Client: What surface of the target does this nanobody cover?

Consultant: It covers a patch of strands, loops and helix on 8-oxo-dGTP diphosphatase from the Terrabacteria group, where hydrophobic side chains lie beside acidic ones. All the structures and outcomes here are computed rather than measured.

Client: The target sequence is: MTEENYAPGQVDVVGAVILANGRVLAARRGASMSLAGYWEFPGGKIELDEDPQAALRREVLEELGCEIEVGPRIETTRHEYSFGTVMFTSFWATIDDGEPIASEHSELRWCTPNELSDLRWAPADLPTVERVRTLLETNST

The starting nanobody is: QVQLVESGGGLVQAEGSLRLSCLVSGDVPLLLWMGWYRQAPGKQREFVARIHVDGSTKYADSVRGRFTISKDNSKKTLYLQMGSLQPEDTAVYYCRLASFYSYWGQGTQVTVSS

This is the structural model for those sequences.
Amino acid sequence: MTEENYAPGQVDVVGAVILANGRVLAARRGASMSLAGYWEFPGGKIELDEDPQAALRREVLEELGCEIEVGPRIETTRHEYSFGTVMFTSFWATIDDGEPIASEHSELRWCTPNELSDLRWAPADLPTVERVRTLLETNST
Amino acid sequence: QVQLVESGGGLVQAEGSLRLSCLVSGDVPLLLWMGWYRQAPGKQREFVARIHVDGSTKYADSVRGRFTISKDNSKKTLYLQMGSLQPEDTAVYYCRLASFYSYWGQGTQVTVSS
């Protein structure tokens, strides 16, 4: 997320924690994106009059070319950037159809819980990364 | 260990009804949703119905209005009420849980005679 992509004030963003067999999908921001090289959960802004789950399905289809089933909300977190506030709402998701293929991201990676700590995450995503890592570790046994 | 056991399948005449059950044993880690899939001979497995932990539901277009998915958390059982059955509904029906791992039952046969 960039200063150029946000109006002053608050932006509501959704992110998909796409789960497959104890791993989650991480996406690396491309060279033309703000925070280039940082990792994120796929997603984007909620548009006017759009419900969060619809926004997430739309964004994942656009970015990854796959259809997801959106599961329970994980959390909503607040992150303050110098250019404004991001309200990040994350959801578990599973793939209904297709295989994730990067279109604007430079890399996709299926991560185990331990591997999540190896990535340089966008600041707004960090609290959710820690929450997800904990949930996956306690459920992997 | 998590196990899924389907029951309630059988032979039924067209326009008839059946109720499938899926008993879940064991502790399911990080349950996201539960659902029914089916596979007819020579065809790919297809989605039938899904129920999320919050109770919201989704149906394939081919069964909307005829099938109802439900759950009983106290009995750890997922149901599929199937009405107005047609020969094209003939298939093996599988129960599925989406959780930390995906779990599938062994299937129950539904045969609809014309």

Numbering runs sequentially along each chain, without an antibody scheme. What does F100Y do in the binder's CDR3?

Consultant: F100 makes a backbone-to-backbone hydrogen bond with target G22 and rests against G22, L136, N139 and S140. The replacement is predicted to be beneficial and gives us the working design. Tyrosine keeps those contacts, and binder W33 gains one with target E69. The contacts reveal no particular role for the added hydroxyl.

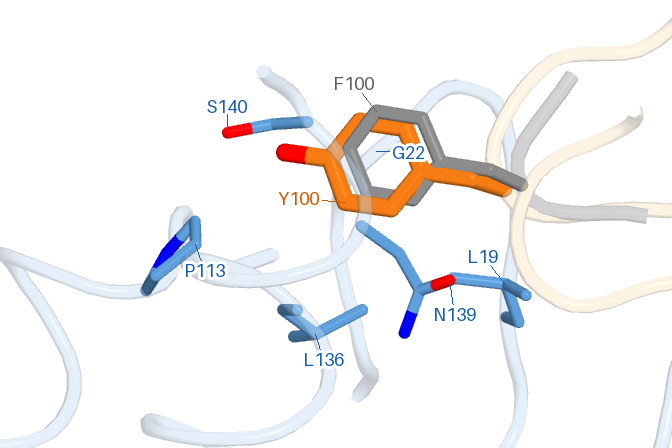
F100Y, with the old side chain gray, the new one orange, and target residues including G22, L136 and N139 blue. Throughout, dashed lines are the polar contacts of just the one model drawn; a bond that most other predictions lack is treated as absent in the text.

Client: What about L30V in CDR1?

Consultant: L30 touches target W92 and N139, and its backbone hydrogen-bonds to N139. The variant is predicted to bind more weakly, so leucine stays. Valine keeps W92 but loses N139, probably because it is too short to span both.

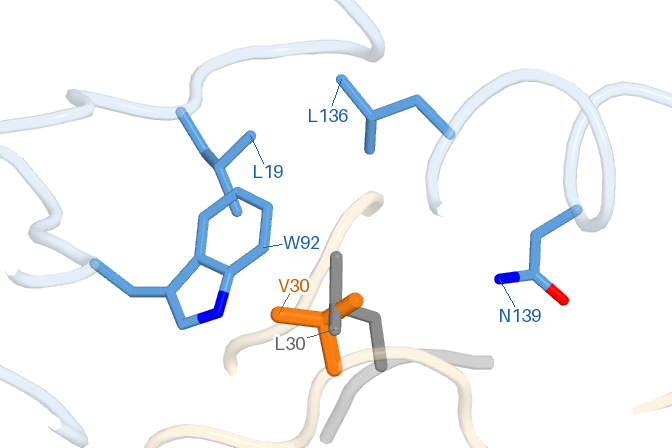
L30V beside target W92 and N139.

Client: How does W33L/H52M/Y100T fare?

Consultant: Binder W33 and H52 both lie against target E69, with H52 hydrogen-bonding to it, while Y100 contacts G22 and the region around L136. This combination is predicted to be strongly deleterious and is dropped. No reliable binding arrangement emerges. Removing three aromatic rings may strip away too much contact surface, but their effects cannot be separated.

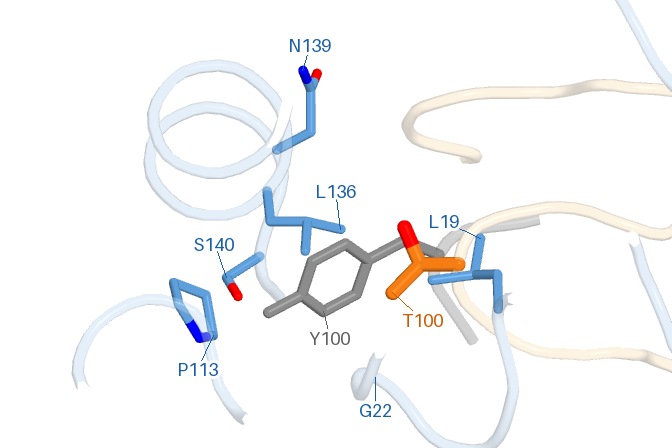
Y100T near target G22, L136 and N139.

Client: And H52Y/V53L/S102H?

Consultant: H52 has its hydrogen bond and packing with target E69, whereas V53 only grazes target P72, and S102 target N21. Weaker binding is predicted, and the working design stands. Y52 keeps a hydrogen bond to E69 but loses the packing, and L53 and H102 remain marginal. The added bulk seems to buy little.

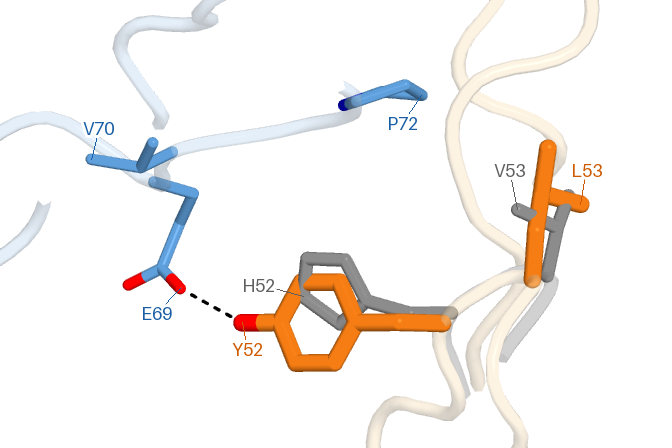
H52Y/V53L with target E69, V70 and P72.

Client: What happens with V53F alone?

Consultant: V53, in CDR2, hardly reaches target P72. This variant is predicted to bind more tightly and becomes the working design. F53 lies against target G71 and P72, plausibly because glycine leaves the backbone exposed and proline offers a good surface for an aromatic ring. Elsewhere, binder L30 trades target N139 for P72, and binder Y100 gains target W92 and L135 while losing its packing against G22.

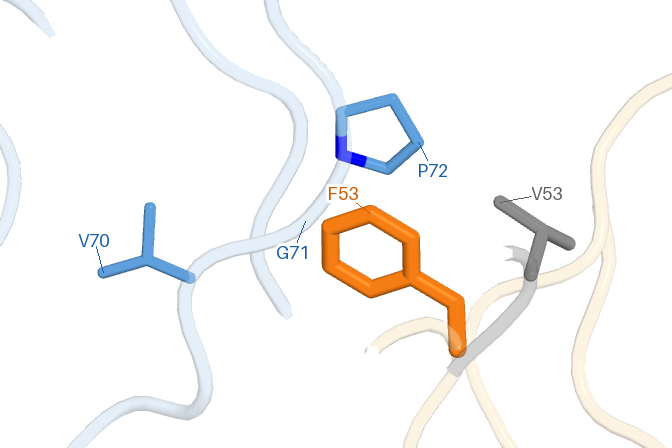
V53F beside target G71 and P72.

Client: What does K58S do?

Consultant: K58, also in CDR2, forms salt bridges with target E69 and D96. Predicted binding is much weaker, so lysine is retained. Serine makes no lasting contact, and binder L30 and Y100 lose their newly gained hydrophobic contacts. A side chain this short probably cannot reach the acidic patch.

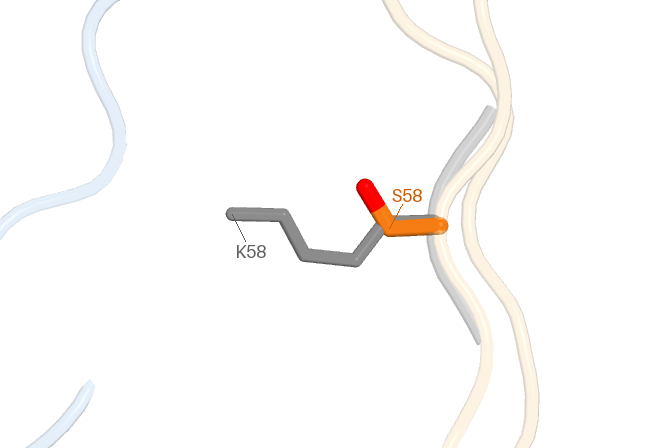
K58S, with the old binder laid onto the new pose and no target residue near enough to draw.

Client: How does F53L compare with the working design?

Consultant: F53 covers target G71 and P72. Leucine is predicted to be deleterious and is not adopted. It finds no stable contact, and binder K58 loses its salt bridge to target D96. Since valine also makes little contact here, the ring's reach and flat shape appear to matter beyond hydrophobicity.

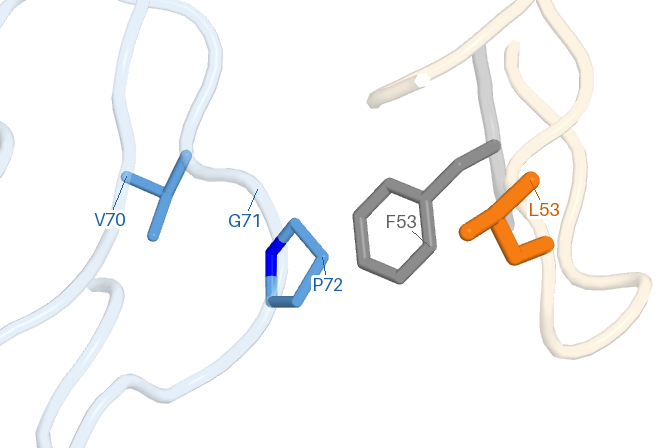
F53L next to target G71 and P72.

Client: What about L30T/K58A/Y100F?

Consultant: L30 touches target P72 and W92, K58 pairs with E69 and D96, and Y100 sits against W92, L135, L136 and N139. The set is predicted to bind far more weakly and is discarded. The nanobody shifts: T30 meets target N139, A58 has no steady partner, and F100 keeps the G22 backbone bond but leaves W92 and L135. Losing the lysine may contribute, as K58S suggests, though this trial does not isolate it.

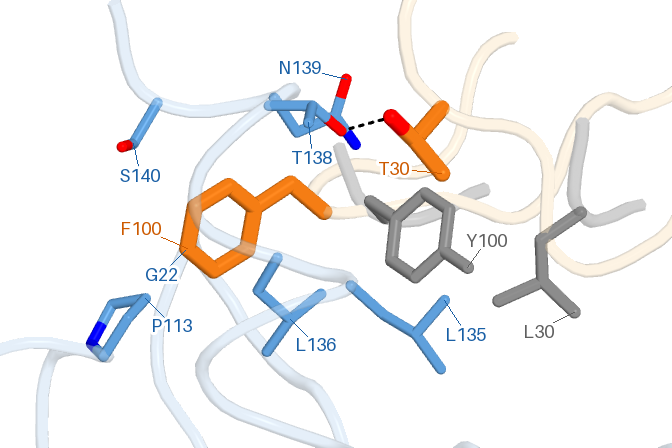
L30T/Y100F with target G22, L136 and N139.

Client: And R50K/H52N/S102D?

Consultant: R50 forms a salt bridge with target D96, H52 touches E69 and hydrogen-bonds to the V70 backbone, and the backbone of S102 bonds to target N21. Together the replacements are predicted to be beneficial, and all three enter the working design. K50 keeps the salt bridge, N52 rests on E69, and D102 adds packing against N21 to the backbone bond. Binder L32 trades target W92 for L19, and binder K58 loses its E69 bridge but bonds to the D96 backbone. The gain may come from this overall resettling, and no single replacement can be credited.

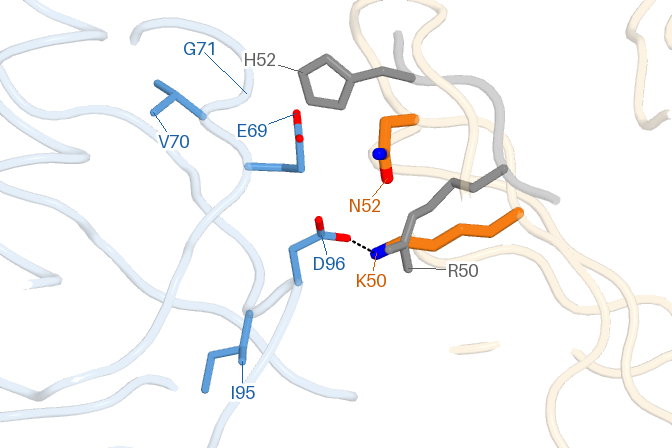
R50K/H52N near target E69, V70 and D96.

Client: What is the effect of L32K in CDR1?

Consultant: L32 nestles against target L19 and T94. Lysine is predicted to be highly deleterious, so L32 remains. The variant cannot be placed on the target with confidence. A likely reason is the cost of burying a charge against a largely nonpolar surface.

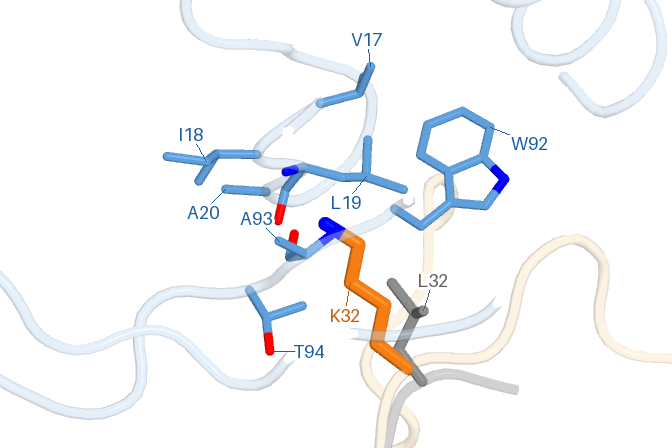
L32K laid onto the earlier design's pose, near target L19, W92 and T94.

Client: How about K58Q?

Consultant: K58 now hydrogen-bonds to the backbone of target D96 and forms a salt bridge with D97. The change is predicted to be neutral, and the working design keeps lysine. Glutamine hydrogen-bonds to D96. Set beside K58S, this suggests that a long polar side chain can serve without a charge, at least in this background.

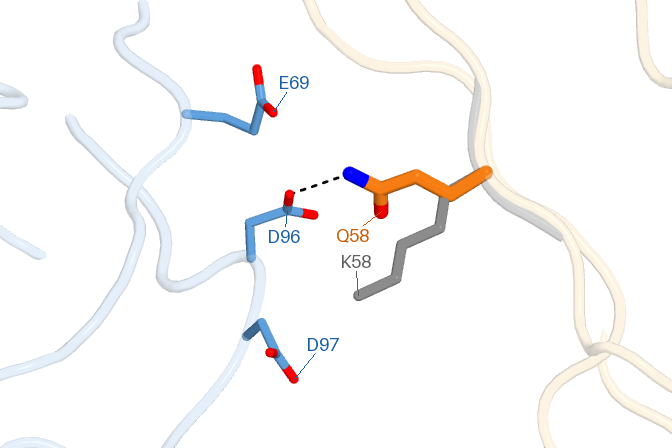
K58Q with target E69, D96 and D97.

Client: What does Y103W do in CDR3?

Consultant: Y103 only brushes target N139 and T141. The variant is predicted to bind much more weakly and is set aside. Tryptophan makes no persistent contact, and the nanobody moves, with its L32 leaving target L19 and T94 for P72 and W92. The tyrosine's sparse contacts do not explain so large an effect.

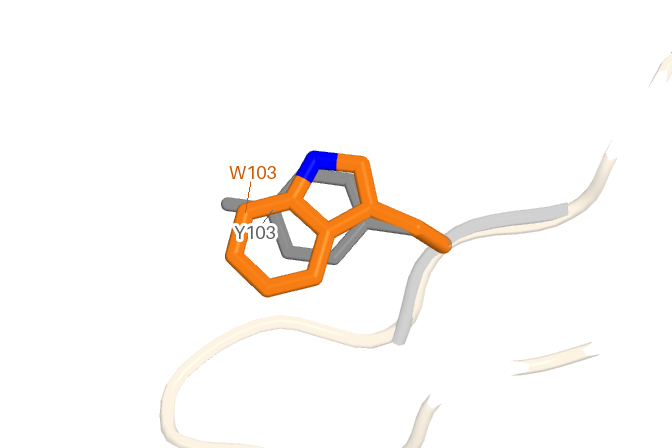
Y103W, with the old binder overlaid on the new pose and no target residue within drawing range.

Client: And K50H?

Consultant: K50 makes a salt bridge to target D96. Histidine is predicted to be strongly deleterious, leaving lysine in place. No dependable complex is obtained. Arginine and lysine both form the bridge, so histidine is probably too short and too seldom charged to substitute.

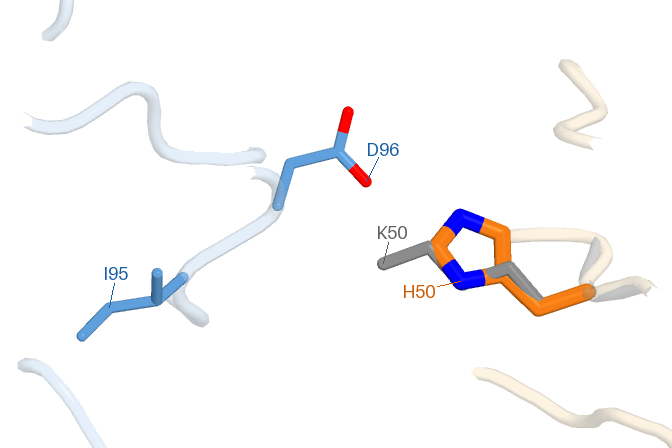
K50H laid onto the earlier design's pose, beside target I95 and D96.

Client: What comes of D54E in CDR2?

Consultant: D54 sits close to target E69, another negative charge. The prediction is for far weaker binding, so aspartate stays. Glutamate has no steady contact, binder L32 swaps target L19 for P72 and W92, and binder W33 loses T94. The longer acid may unsettle the fit, but the contacts give no clear cause.

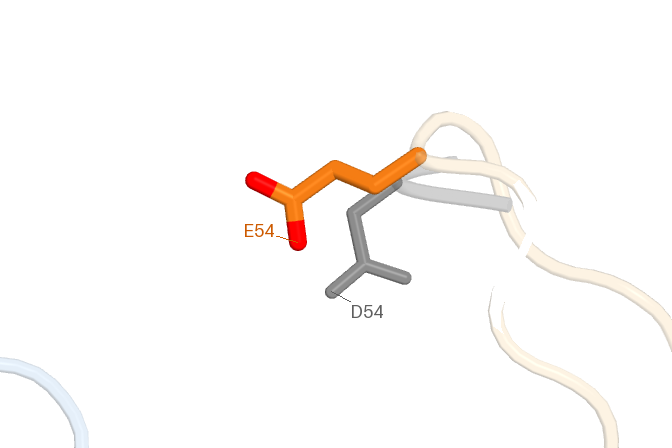
D54E, with the old binder placed on the new pose and no target residue close enough to show.

Client: How does Y101K turn out?

Consultant: Y101, in CDR3, lies against target G22, L136, N139 and S140 and hydrogen-bonds to the L136 backbone. This replacement is predicted to be deleterious and is not kept. Lysine merely skims target T141, presumably because a flexible, charged chain cannot fill the space as the ring does.

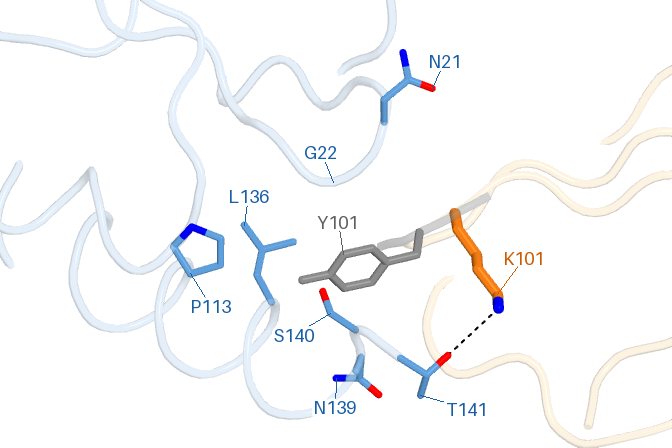
Y101K among target G22, L136, S140 and T141.

Client: What about Y100F on its own?

Consultant: Y100 has the backbone bond to target G22 and touches W92, L135, L136 and N139. The reversal is predicted to be neutral, and tyrosine is carried forward. Phenylalanine preserves all these contacts. The hydroxyl therefore seems dispensable in this setting, although F100Y is favored in the starting design.

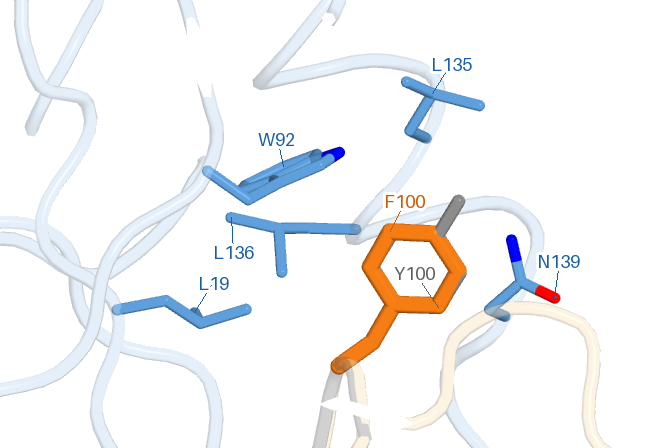
Y100F beside target W92, L135, L136 and N139.

Client: And F53V/Y100F/D102S?

Consultant: F53 rests on target G71 and P72, Y100 holds the contacts just described, and D102 engages target N21. Much weaker binding is predicted, and the working design is unchanged. The variant has no convincing placement. Because Y100F alone is neutral, suspicion falls on the other two, particularly F53V given the earlier trials there, though the replacements may also interact.

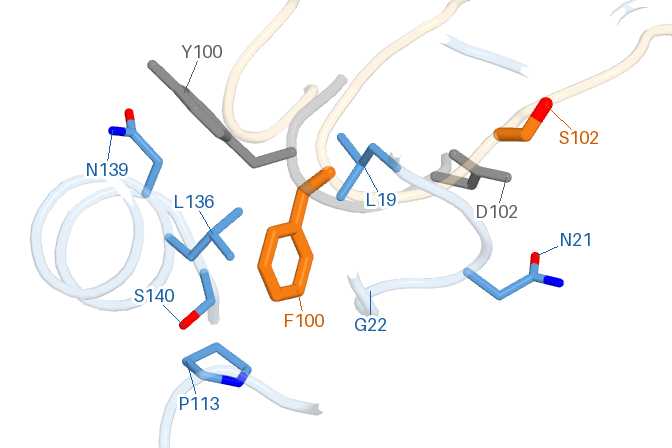
Y100F/D102S near target N21, G22 and L136.

Client: What does N52Y do?

Consultant: N52 sits against target E69. Tyrosine is predicted to be severely deleterious and is rejected. There is no trustworthy bound structure to inspect. Crowding is one possibility, since the smaller histidine and asparagine are both accommodated and the earlier combination containing Y52 also loses ground.

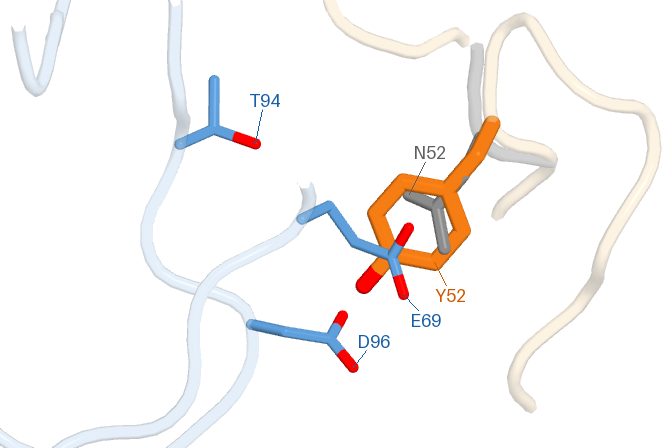
N52Y laid onto the earlier design's pose, with target E69, T94 and D96.

Client: Which design is best overall?

Consultant: It is the working design carrying R50K/H52N/V53F/F100Y/S102D. It is predicted to bind far more tightly than the starting nanobody, and its interface is modelled with confidence.

Its sequence is: QVQLVESGGGLVQAEGSLRLSCLVSGDVPLLLWMGWYRQAPGKQREFVAKINFDGSTKYADSVRGRFTISKDNSKKTLYLQMGSLQPEDTAVYYCRLASYYDYWGQGTQVTVSS

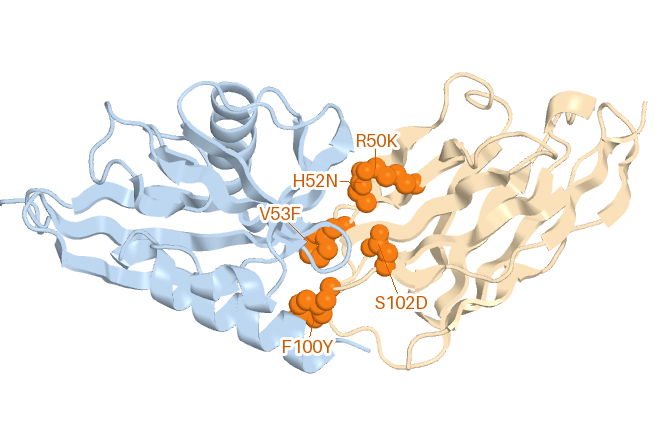
The whole final complex, with the target pale blue, the binder pale orange, and side chains that differ from the start as orange spheres.

Client: So what does this target want from a binder?

Consultant: The predictions favor hydrophobic and aromatic cover, with long polar side chains facing the acidic patch. In CDR1, that means leucine at 30 against target P72 and W92, and leucine at 32 against L19 and T94, with binder W33 alongside. In CDR2, they favor phenylalanine at 53 over target G71 and P72, a long positive side chain at 50 for target D96, and lysine or glutamine at 58. In CDR3, either tyrosine or phenylalanine serves at 100, with its backbone bonded to target G22, while tyrosine at 101 covers the area around target L136. Binder N52 and D102 are supported only as part of a group with K50.

The predictions argue against shortening binder positions 30, 53 or 58 to valine, leucine and serine respectively, placing lysine at 32 or 101, or using histidine at 50. They also disfavor the larger side chains tried at 52, 54 and 103, where even a residue with little direct contact can matter greatly.